A nanobody against an Acinetobacter thioredoxin family protein

The starting design was a 121-residue nanobody that sat against a thioredoxin family protein from Acinetobacter, using all three CDRs and part of its framework. The structures were generated by a model and the effects on binding were predicted from them, so nothing here was measured.

Target sequence: MSEITVLTLDNFSSAIRGEDHLDEQIAIIFFSASWCQPCKNMKLVFQKAVENMSGSKVNFGIVDIAQSPNLAQQYGIKSVPSIAIFKASELVKVIAGETTFSHLMDEFKQVFNEVR

Starting nanobody: DVQLQESGGGSVQAGGSLTLSCTASGLVSSIYMAGWYRQAPGKERELIATIYSDGSTTYKDSVQGRFIITRDNTGDNTKSTVTLQMNRLKPEDTAVYYCNTFSSRSLEFTWGQGTRVTVSS

Computed backbone of the complex, before any changes:
């Protein structure tokens, strides 16, 4: 089952790189603030999307921008909630703001199709 | 919902001190956290100090004990000053320093324009 890992500066690089540096790792990272109501709403959408991707080789993570504002700045995250998609340690897409489950899954499928 | 203006940069000899100021205007009660970042030539921008709305602070190890971040909201809900007191400056502290705030209302980060600090040997 897919788990959502709490990410900080200590483990972020490993999450986007994966265990084997030879593999093309996809990581999907939710940037959030725990007190932010749009972030709480989007967390439910994100969790549903993670459940729908059970068995995938995707690393899922969450960053608290209050605890780790430097990670948000490092990857150009300008607001919360935001979802950042990494492929082979490279940021390939940012989805800013609240969105629907169906739109989020469409965005993920686009990234997966580009991997082929 | 806030606008930032930085000041206080300049040149100083190693061992000296400088005070940077970041004046925030607008809806300053919405500022959840403010931080000072710096970017040395050829380097990536790095977070060095943060102050939160509850007054708590964090520092990068390289500046811990030398730099002090404070915030003053005295008397006027339309302005706030975030200050970085930099002591015992070293040549490796040479950088452009940026103020950054995060608003709990807009849920966005805002950057200042930057102020240059040069520390000579």
């Amino acid at each position: 089952m897919s788990e959502i890992t709490v990410l900080t500066l200590d483990n972020f690089s490993s999450a986007i790189r994966g265990e084997d540096h030879l593999d093309e790792q996809i990581a999907i990272i939710f940037f959030s603030a725990s007190w932010c109501q749009p972030c709480k709403n989007m967390k439910l959408v994100f969790q549903k999307a993670v459940e729908n991707m059970s068995g995938s080789k995707v690393n899922f993570g969450i960053v608290d921008i209050a605890q780790s504002p430097n990670l948000a700045q490092q990857y150009g995250i300008k607001s919360v909630p935001s979802i950042a998609i990494f492929k082979a340690s490279e940021l390939v897409k940012v989805i800013a703001g609240e969105t629907t489950f169906s739109h989020l899954m469409d965005e993920f499928k686009q990234v997966f199709n580009e991997v082929r | 919902d806030v606008q930032l203006q930085e000041s206080g940069g300049g040149s100083v000899q190693a061992g000296g001190s400088l005070t940077l100021s970041c004046t925030a205007s607008g809806l300053v009660s919405s500022i959840y956290m403010a931080g000072w970042y710096r970017q040395a030539p050829g380097k990536e921008r790095e977070l060095i100090a943060t102050i939160y709305s509850d007054g708590s602070t964090t520092y990068k190890d390289s500046v811990q004990g030398r730099f002090i971040i404070t915030r003053d909201n005295t008397g006027d809900n339309t302005k706030s000053t975030v200050t970085l007191q930099m002591n015992r400056l070293k040549p490796e502290d040479t950088a452009v320093y940026y103020c950054n705030t995060f608003s709990s209302r807009s849920l966005e980060f805002t950057w200042g324009q930057g102020t240059r600090v040069t520390v000579s040997s």

Residues are numbered sequentially along each chain, with no antibody scheme. From CDR3, Phe102, Ser104 and Leu107 gathered around the target's Trp35, while Leu107 and Phe109 made backbone hydrogen bonds to its Val80 and Lys78. Tyr32 and Met33 of CDR1 and Tyr52 of CDR2 met the target around Ala66. In the framework, Leu47 lay against the target's Asn70, and Tyr37, Arg45 and Trp111 against its Gln73. Each mutant was built on, and compared with, the best design so far, which I call the baseline.

The first mutant was F102L, in CDR3, where the phenylalanine touched the target's Trp35, Ile65 and Val80. The way I read the prediction, this was a large loss for binding. The leucine variant could not be placed on the target reliably. Leucine is hydrophobic too, so the size or flat face of the ring probably mattered.

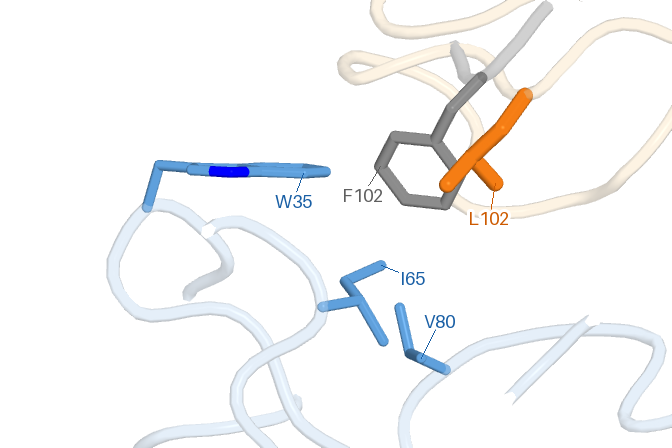
F102L beside the target's Trp35, Ile65 and Val80, with the old side chain in gray, the new one in orange and target residues in blue. Each close-up shows one of several predicted models, with close polar atoms joined by dashes; only those that persist from model to model count as bonds in the text.

F102V exchanged the same ring for a small, branched side chain. Modelled with the target, this variant was seemingly a much weaker binder. Again no trustworthy pose emerged. Valine reaches less far than leucine, and presumably neither could bridge the surface between the target's Trp35, Ile65 and Val80.

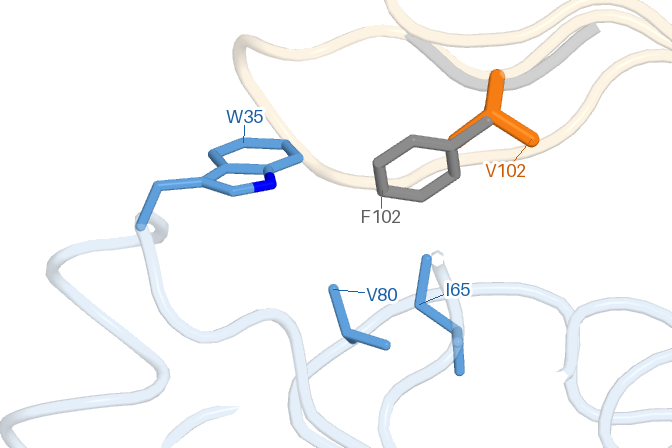
F102V, laid onto the earlier design's pose, with the target's Trp35, Ile65 and Val80.

T58K replaced a CDR2 threonine that had no consistent contact with the target. Predicted engagement intensified, and this mutant became the baseline. The lysine made a hydrogen bond to the target's Gln67, although the binder's Tyr52 lost its packing against Ala66 of the target. The longer side chain apparently reached a polar partner that threonine could not.

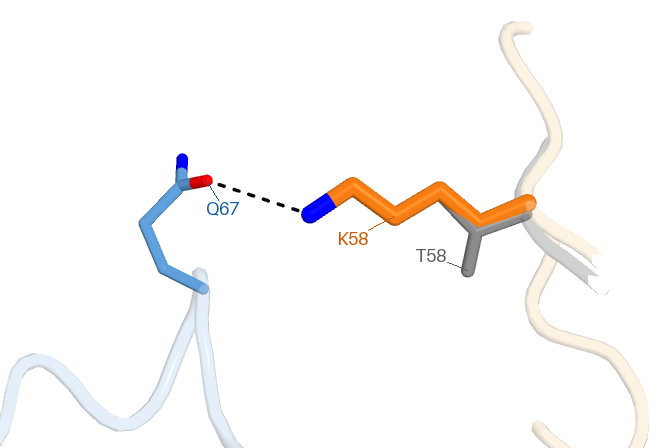
T58K with the target's Gln67.

E108Y changed a CDR3 glutamate that only grazed the target's Lys78 and Ser79. The replacement was expected to lower affinity and was dropped. The tyrosine did rest against Ser79, but added contact need not help. Its bulk may have been awkward between the binder's Leu107 and Phe109, which both pair with the target's backbone.

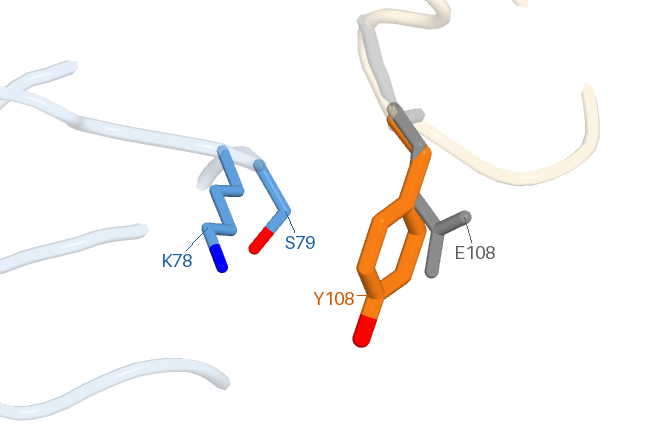
E108Y with the target's Lys78 and Ser79.

R105S shortened a CDR3 arginine that had no regular partner on the target. As I see it, this was a non-event for predicted binding, and the baseline kept its arginine. Serine found no partner either, which suggests that this side chain lay outside the working interface.

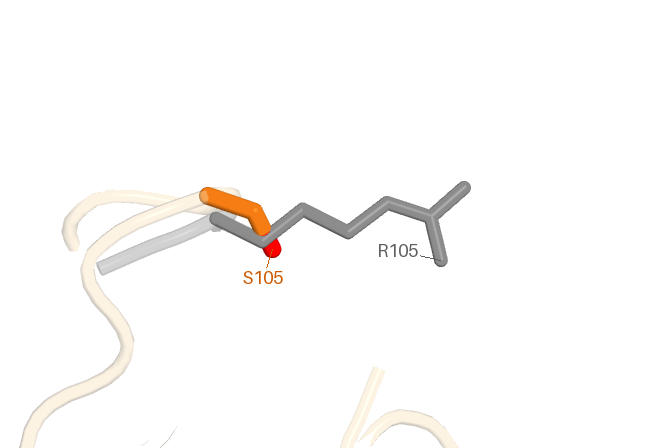
R105S, with no target residue near enough to draw.

S104K put a long, positive side chain in place of the CDR3 serine lying against the target's Trp35. In the modelled complex it looked a stronger binder, and it joined T58K in the baseline. Lys104 still touched only Trp35. A lysine can lay its methylenes along an indole or offer its charge to the ring face, and either might have helped, though the contacts do not establish that.

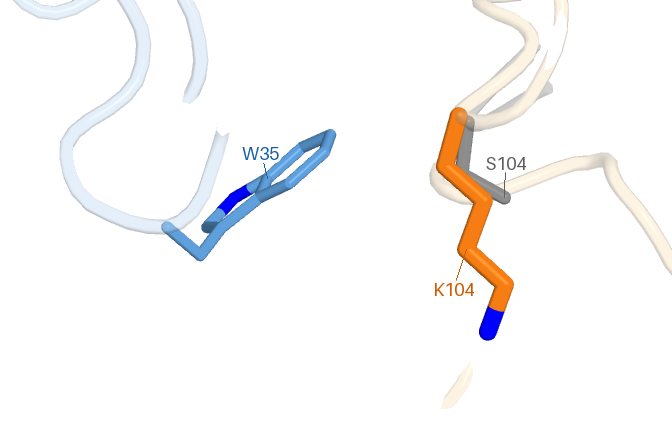
S104K with the target's Trp35.

F109Y added a hydroxyl to the CDR3 ring that touched the target's Ile65, Ala72 and Lys78. Computed engagement waned sharply. Tyrosine kept Ala72, Lys78 and the backbone hydrogen bond but lost Ile65. Elsewhere the binder's Met33 came off the target's Ala66, and the binder's Glu108 settled against the target's Ser79. I suspect that, in this pose, the hydroxyl fitted poorly against a nonpolar surface and disturbed the packing around it.

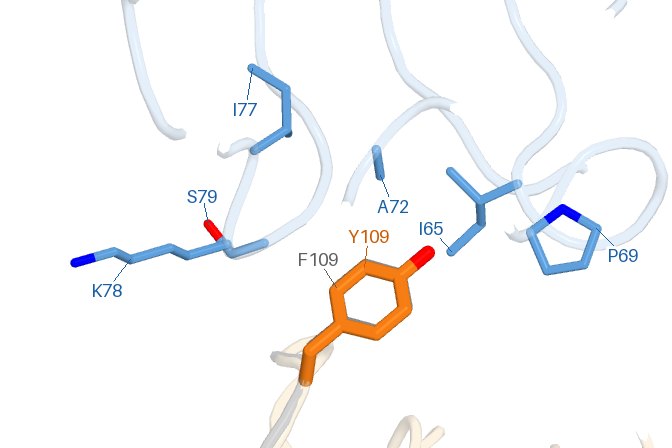
F109Y with the target's Ile65, Pro69, Ala72, Ile77, Lys78 and Ser79.

Y32Q replaced the CDR1 tyrosine that spanned the target's Trp35 and Ala66. It was expected to lower affinity greatly. Glutamine still reached Trp35 but no longer Ala66, and a flexible amide was probably a poor substitute for a broad aromatic surface beside a tryptophan.

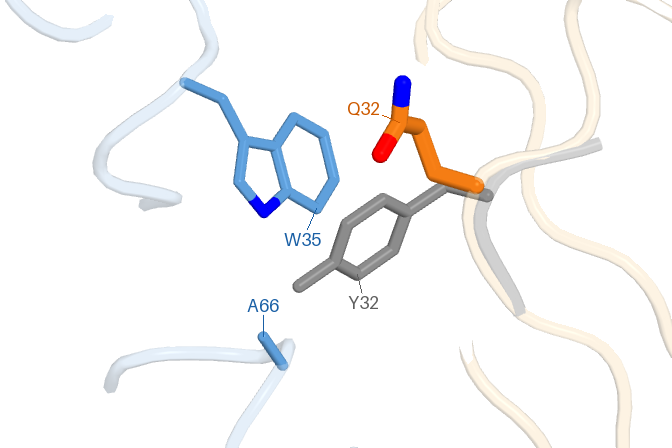
Y32Q with the target's Trp35 and Ala66.

F109E put an acid in place of the ring that lay on the target's Ile65, Ala72 and Lys78. On the prediction alone I would call it neutral for binding, and the baseline stood. The nanobody took a different pose, however, with Glu109 against the target's Asn113 and the backbone bond to Lys78 gone. The result therefore described another arrangement, and was no evidence that the original site tolerated a charge.

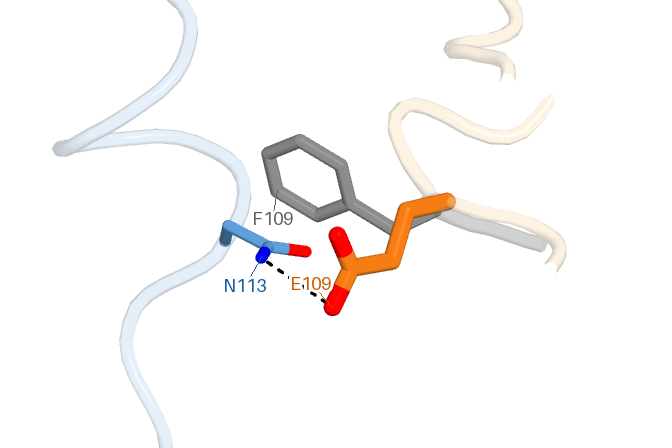
F109E with the target's Asn113, the old binder laid onto the new pose.

F102L was then tried with Lys58 and Lys104 present, again removing the ring from the target's Trp35, Ile65 and Val80. The modelled variant appeared a far weaker binder. As before, it had no dependable pose, so the two lysines evidently did not make up for the ring.

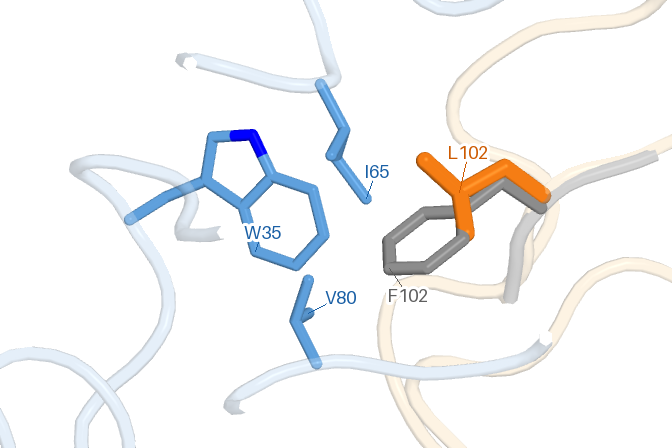
F102L with the target's Trp35, Ile65 and Val80.

K58T restored the original CDR2 threonine, replacing a lysine that in the current baseline only brushed the target's Gln67. Predicted engagement fell, so the lysine stayed. Threonine again made no lasting contact. This agreed with the earlier preference for lysine, although so light a touch makes me wary of crediting a fixed hydrogen bond.

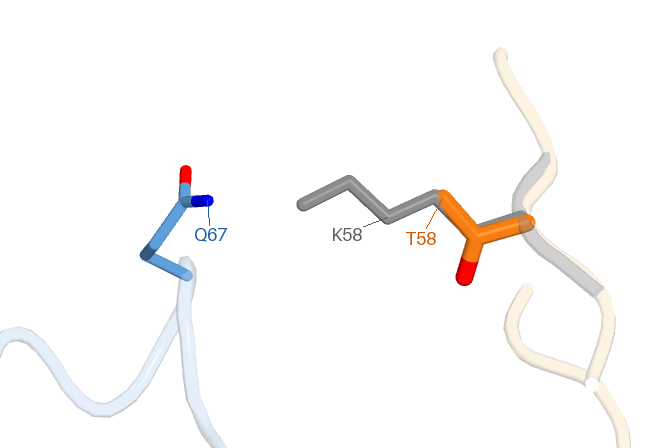
K58T with the target's Gln67.

N100S trimmed an asparagine at the base of CDR3 that made no sustained contact with the target. It was expected to raise affinity, and was carried forward with T58K/S104K. Serine had no steady contact either, but the binder's Phe109 now also touched the target's Pro69. The effect was probably indirect, with the smaller residue letting that ring or its loop settle more closely.

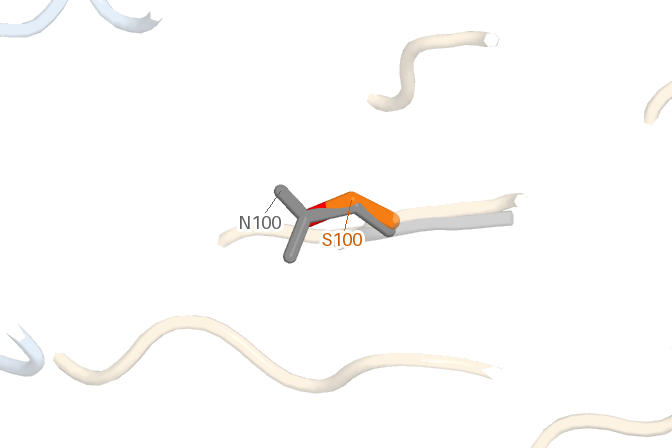
N100S, with no target residue close enough to show.

Y52H changed the CDR2 tyrosine that hydrogen-bonded to the backbone of the target's Ala66. I read the computed result as a loss for binding. Histidine kept that bond and even added packing on Ala66, so the contacts do not explain the outcome. The shorter ring may have made the bond with poorer geometry.

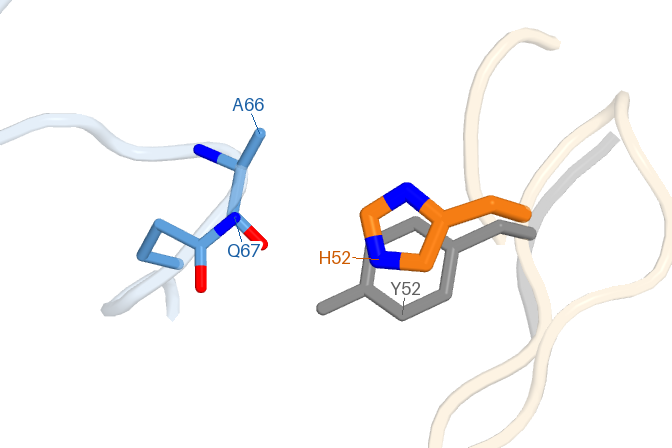
Y52H with the target's Ala66 and Gln67.

L107D replaced the CDR3 leucine that nestled among the target's Trp35, Cys36, Pro38 and Val80 and paired with the backbone of Val80. When modelled, this variant seemed a much weaker binder. No convincing pose was found. Burying a carboxylate among those nonpolar side chains would strip it of water with little in return, which is the likely cost.

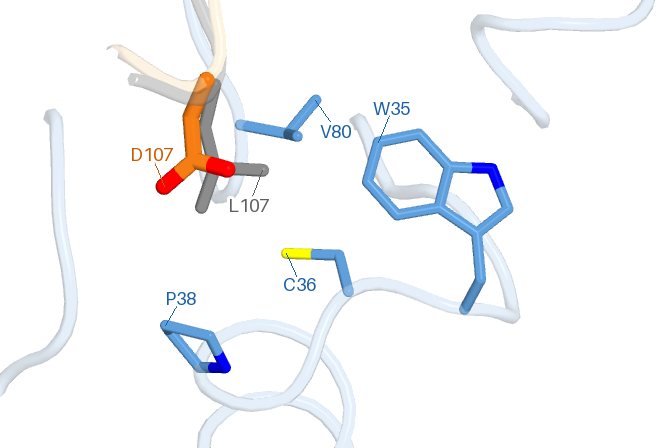
L107D with the target's Trp35, Cys36, Pro38 and Val80.

M33E swapped the CDR1 methionine lying across the target's Ile65, Ala66 and Pro69 for an acid of similar length. Predicted engagement dropped steeply. The complex could not be modelled with confidence, and I infer that this patch needed methionine's hydrophobic character as well as its reach.

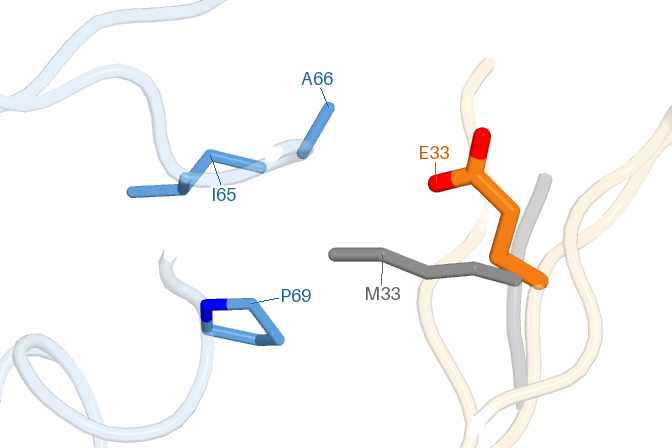
M33E, laid onto the earlier design's pose, with the target's Ile65, Ala66 and Pro69.

E108Q removed the charge from the glutamate that skimmed the target's Lys78 and Ser79. It was expected to leave affinity about the same, and was not kept. Glutamine touched both residues just as lightly. The charge thus seemed dispensable, which points to bulk or shape as the earlier difficulty with tyrosine.

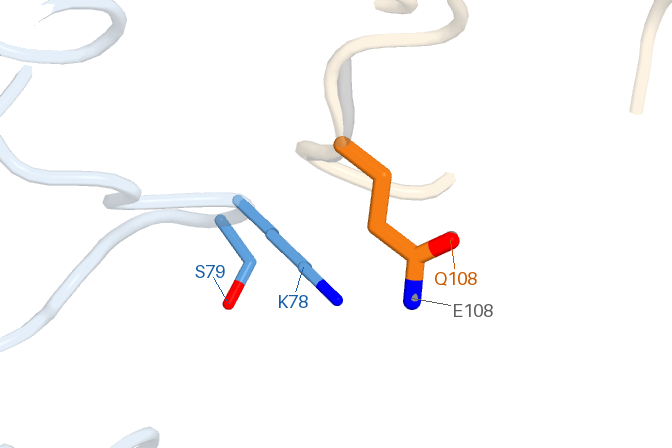
E108Q with the target's Lys78 and Ser79.

Y52V put a short aliphatic side chain where the tyrosine bonded to the backbone of the target's Ala66. To my eye, the prediction was a loss for binding. Valine made no stable contact, presumably because it lacked both the reach and a side-chain hydrogen-bonding group.

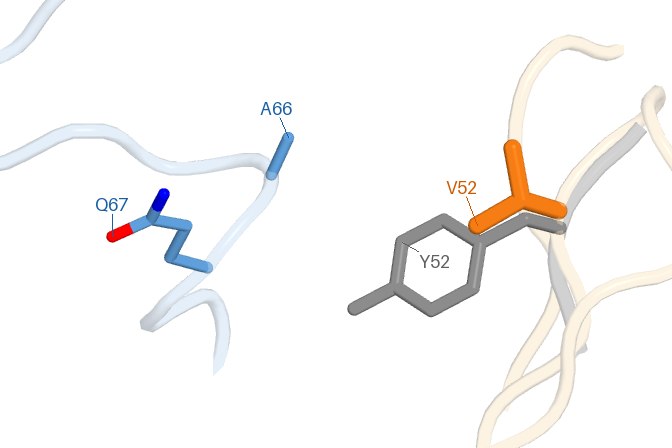
Y52V with the target's Ala66 and Gln67.

Y52I replaced that same tyrosine with a somewhat larger aliphatic residue. In complex with the target, the variant was modelled as a weaker binder than the baseline. Isoleucine also failed to hold a contact, suggesting that hydrophobicity alone could not stand in for the long, polar-tipped ring.

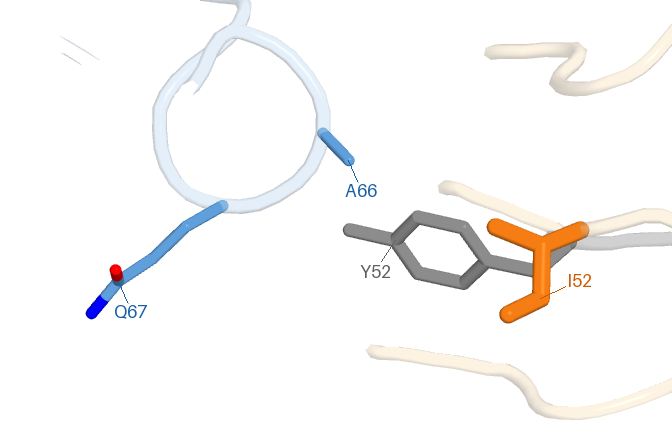
Y52I with the target's Ala66 and Gln67.

Y32D placed a short acid where the CDR1 tyrosine covered the target's Trp35 and Ala66. Computed engagement waned severely. Asp32 held no contact, and the pose shifted. The binder's Met33 left the target's Ile65, Ala66 and Pro69 for Trp35, the binder's Tyr37 hydrogen-bonded to that tryptophan, and its Glu44 met the target's Leu9. Together with Y32Q, this suggests that the ring helped seat CDR1.

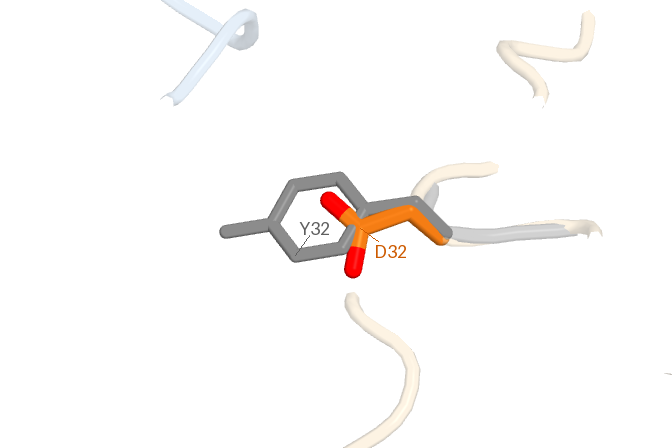
Y32D, with the old binder laid onto the new pose and no target residue near enough to draw.

The best design overall was T58K/N100S/S104K, predicted to bind far better than the start, and its interface was modelled with confidence.

Final nanobody: DVQLQESGGGSVQAGGSLTLSCTASGLVSSIYMAGWYRQAPGKERELIATIYSDGSTKYKDSVQGRFIITRDNTGDNTKSTVTLQMNRLKPEDTAVYYCSTFSKRSLEFTWGQGTRVTVSS

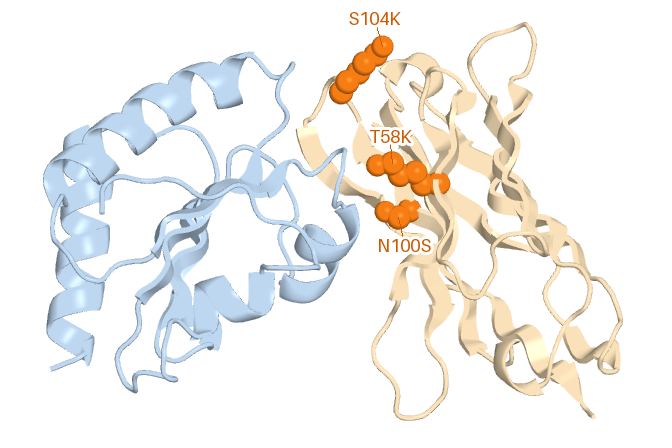
The final complex, with the target in pale blue, the binder in pale orange and the side chains of T58K/N100S/S104K as orange spheres.

For this target, the predictions favor a binder that covers the nonpolar surface around Trp35, Ile65 and Val80 with closely fitting hydrophobic side chains. On the nanobody, that means phenylalanine at 102, leucine at 107, tyrosine at 32, methionine at 33 and, for this pose, phenylalanine at 109. Backbone hydrogen bonds from 107 and 109 to the target's Val80 and Lys78 accompany that packing, and tyrosine is preferred at 52 for reaching the backbone of the target's Ala66. The framework contacts around the target's Asn70 and Gln73 persisted but were never tested.

The predicted gains lay around this core, with lysine at 58 near the target's Gln67, lysine at 104 against its Trp35, and a small serine at 100. The binder tolerated serine at 105 and glutamine at 108. The predictions argue against smaller aliphatic residues at 102 or 52, histidine at 52, glutamine at 32, tyrosine at 108 or 109, and acids at 32, 33, 107 or 109, each of those acids having either moved the modelled pose or left it uncertain.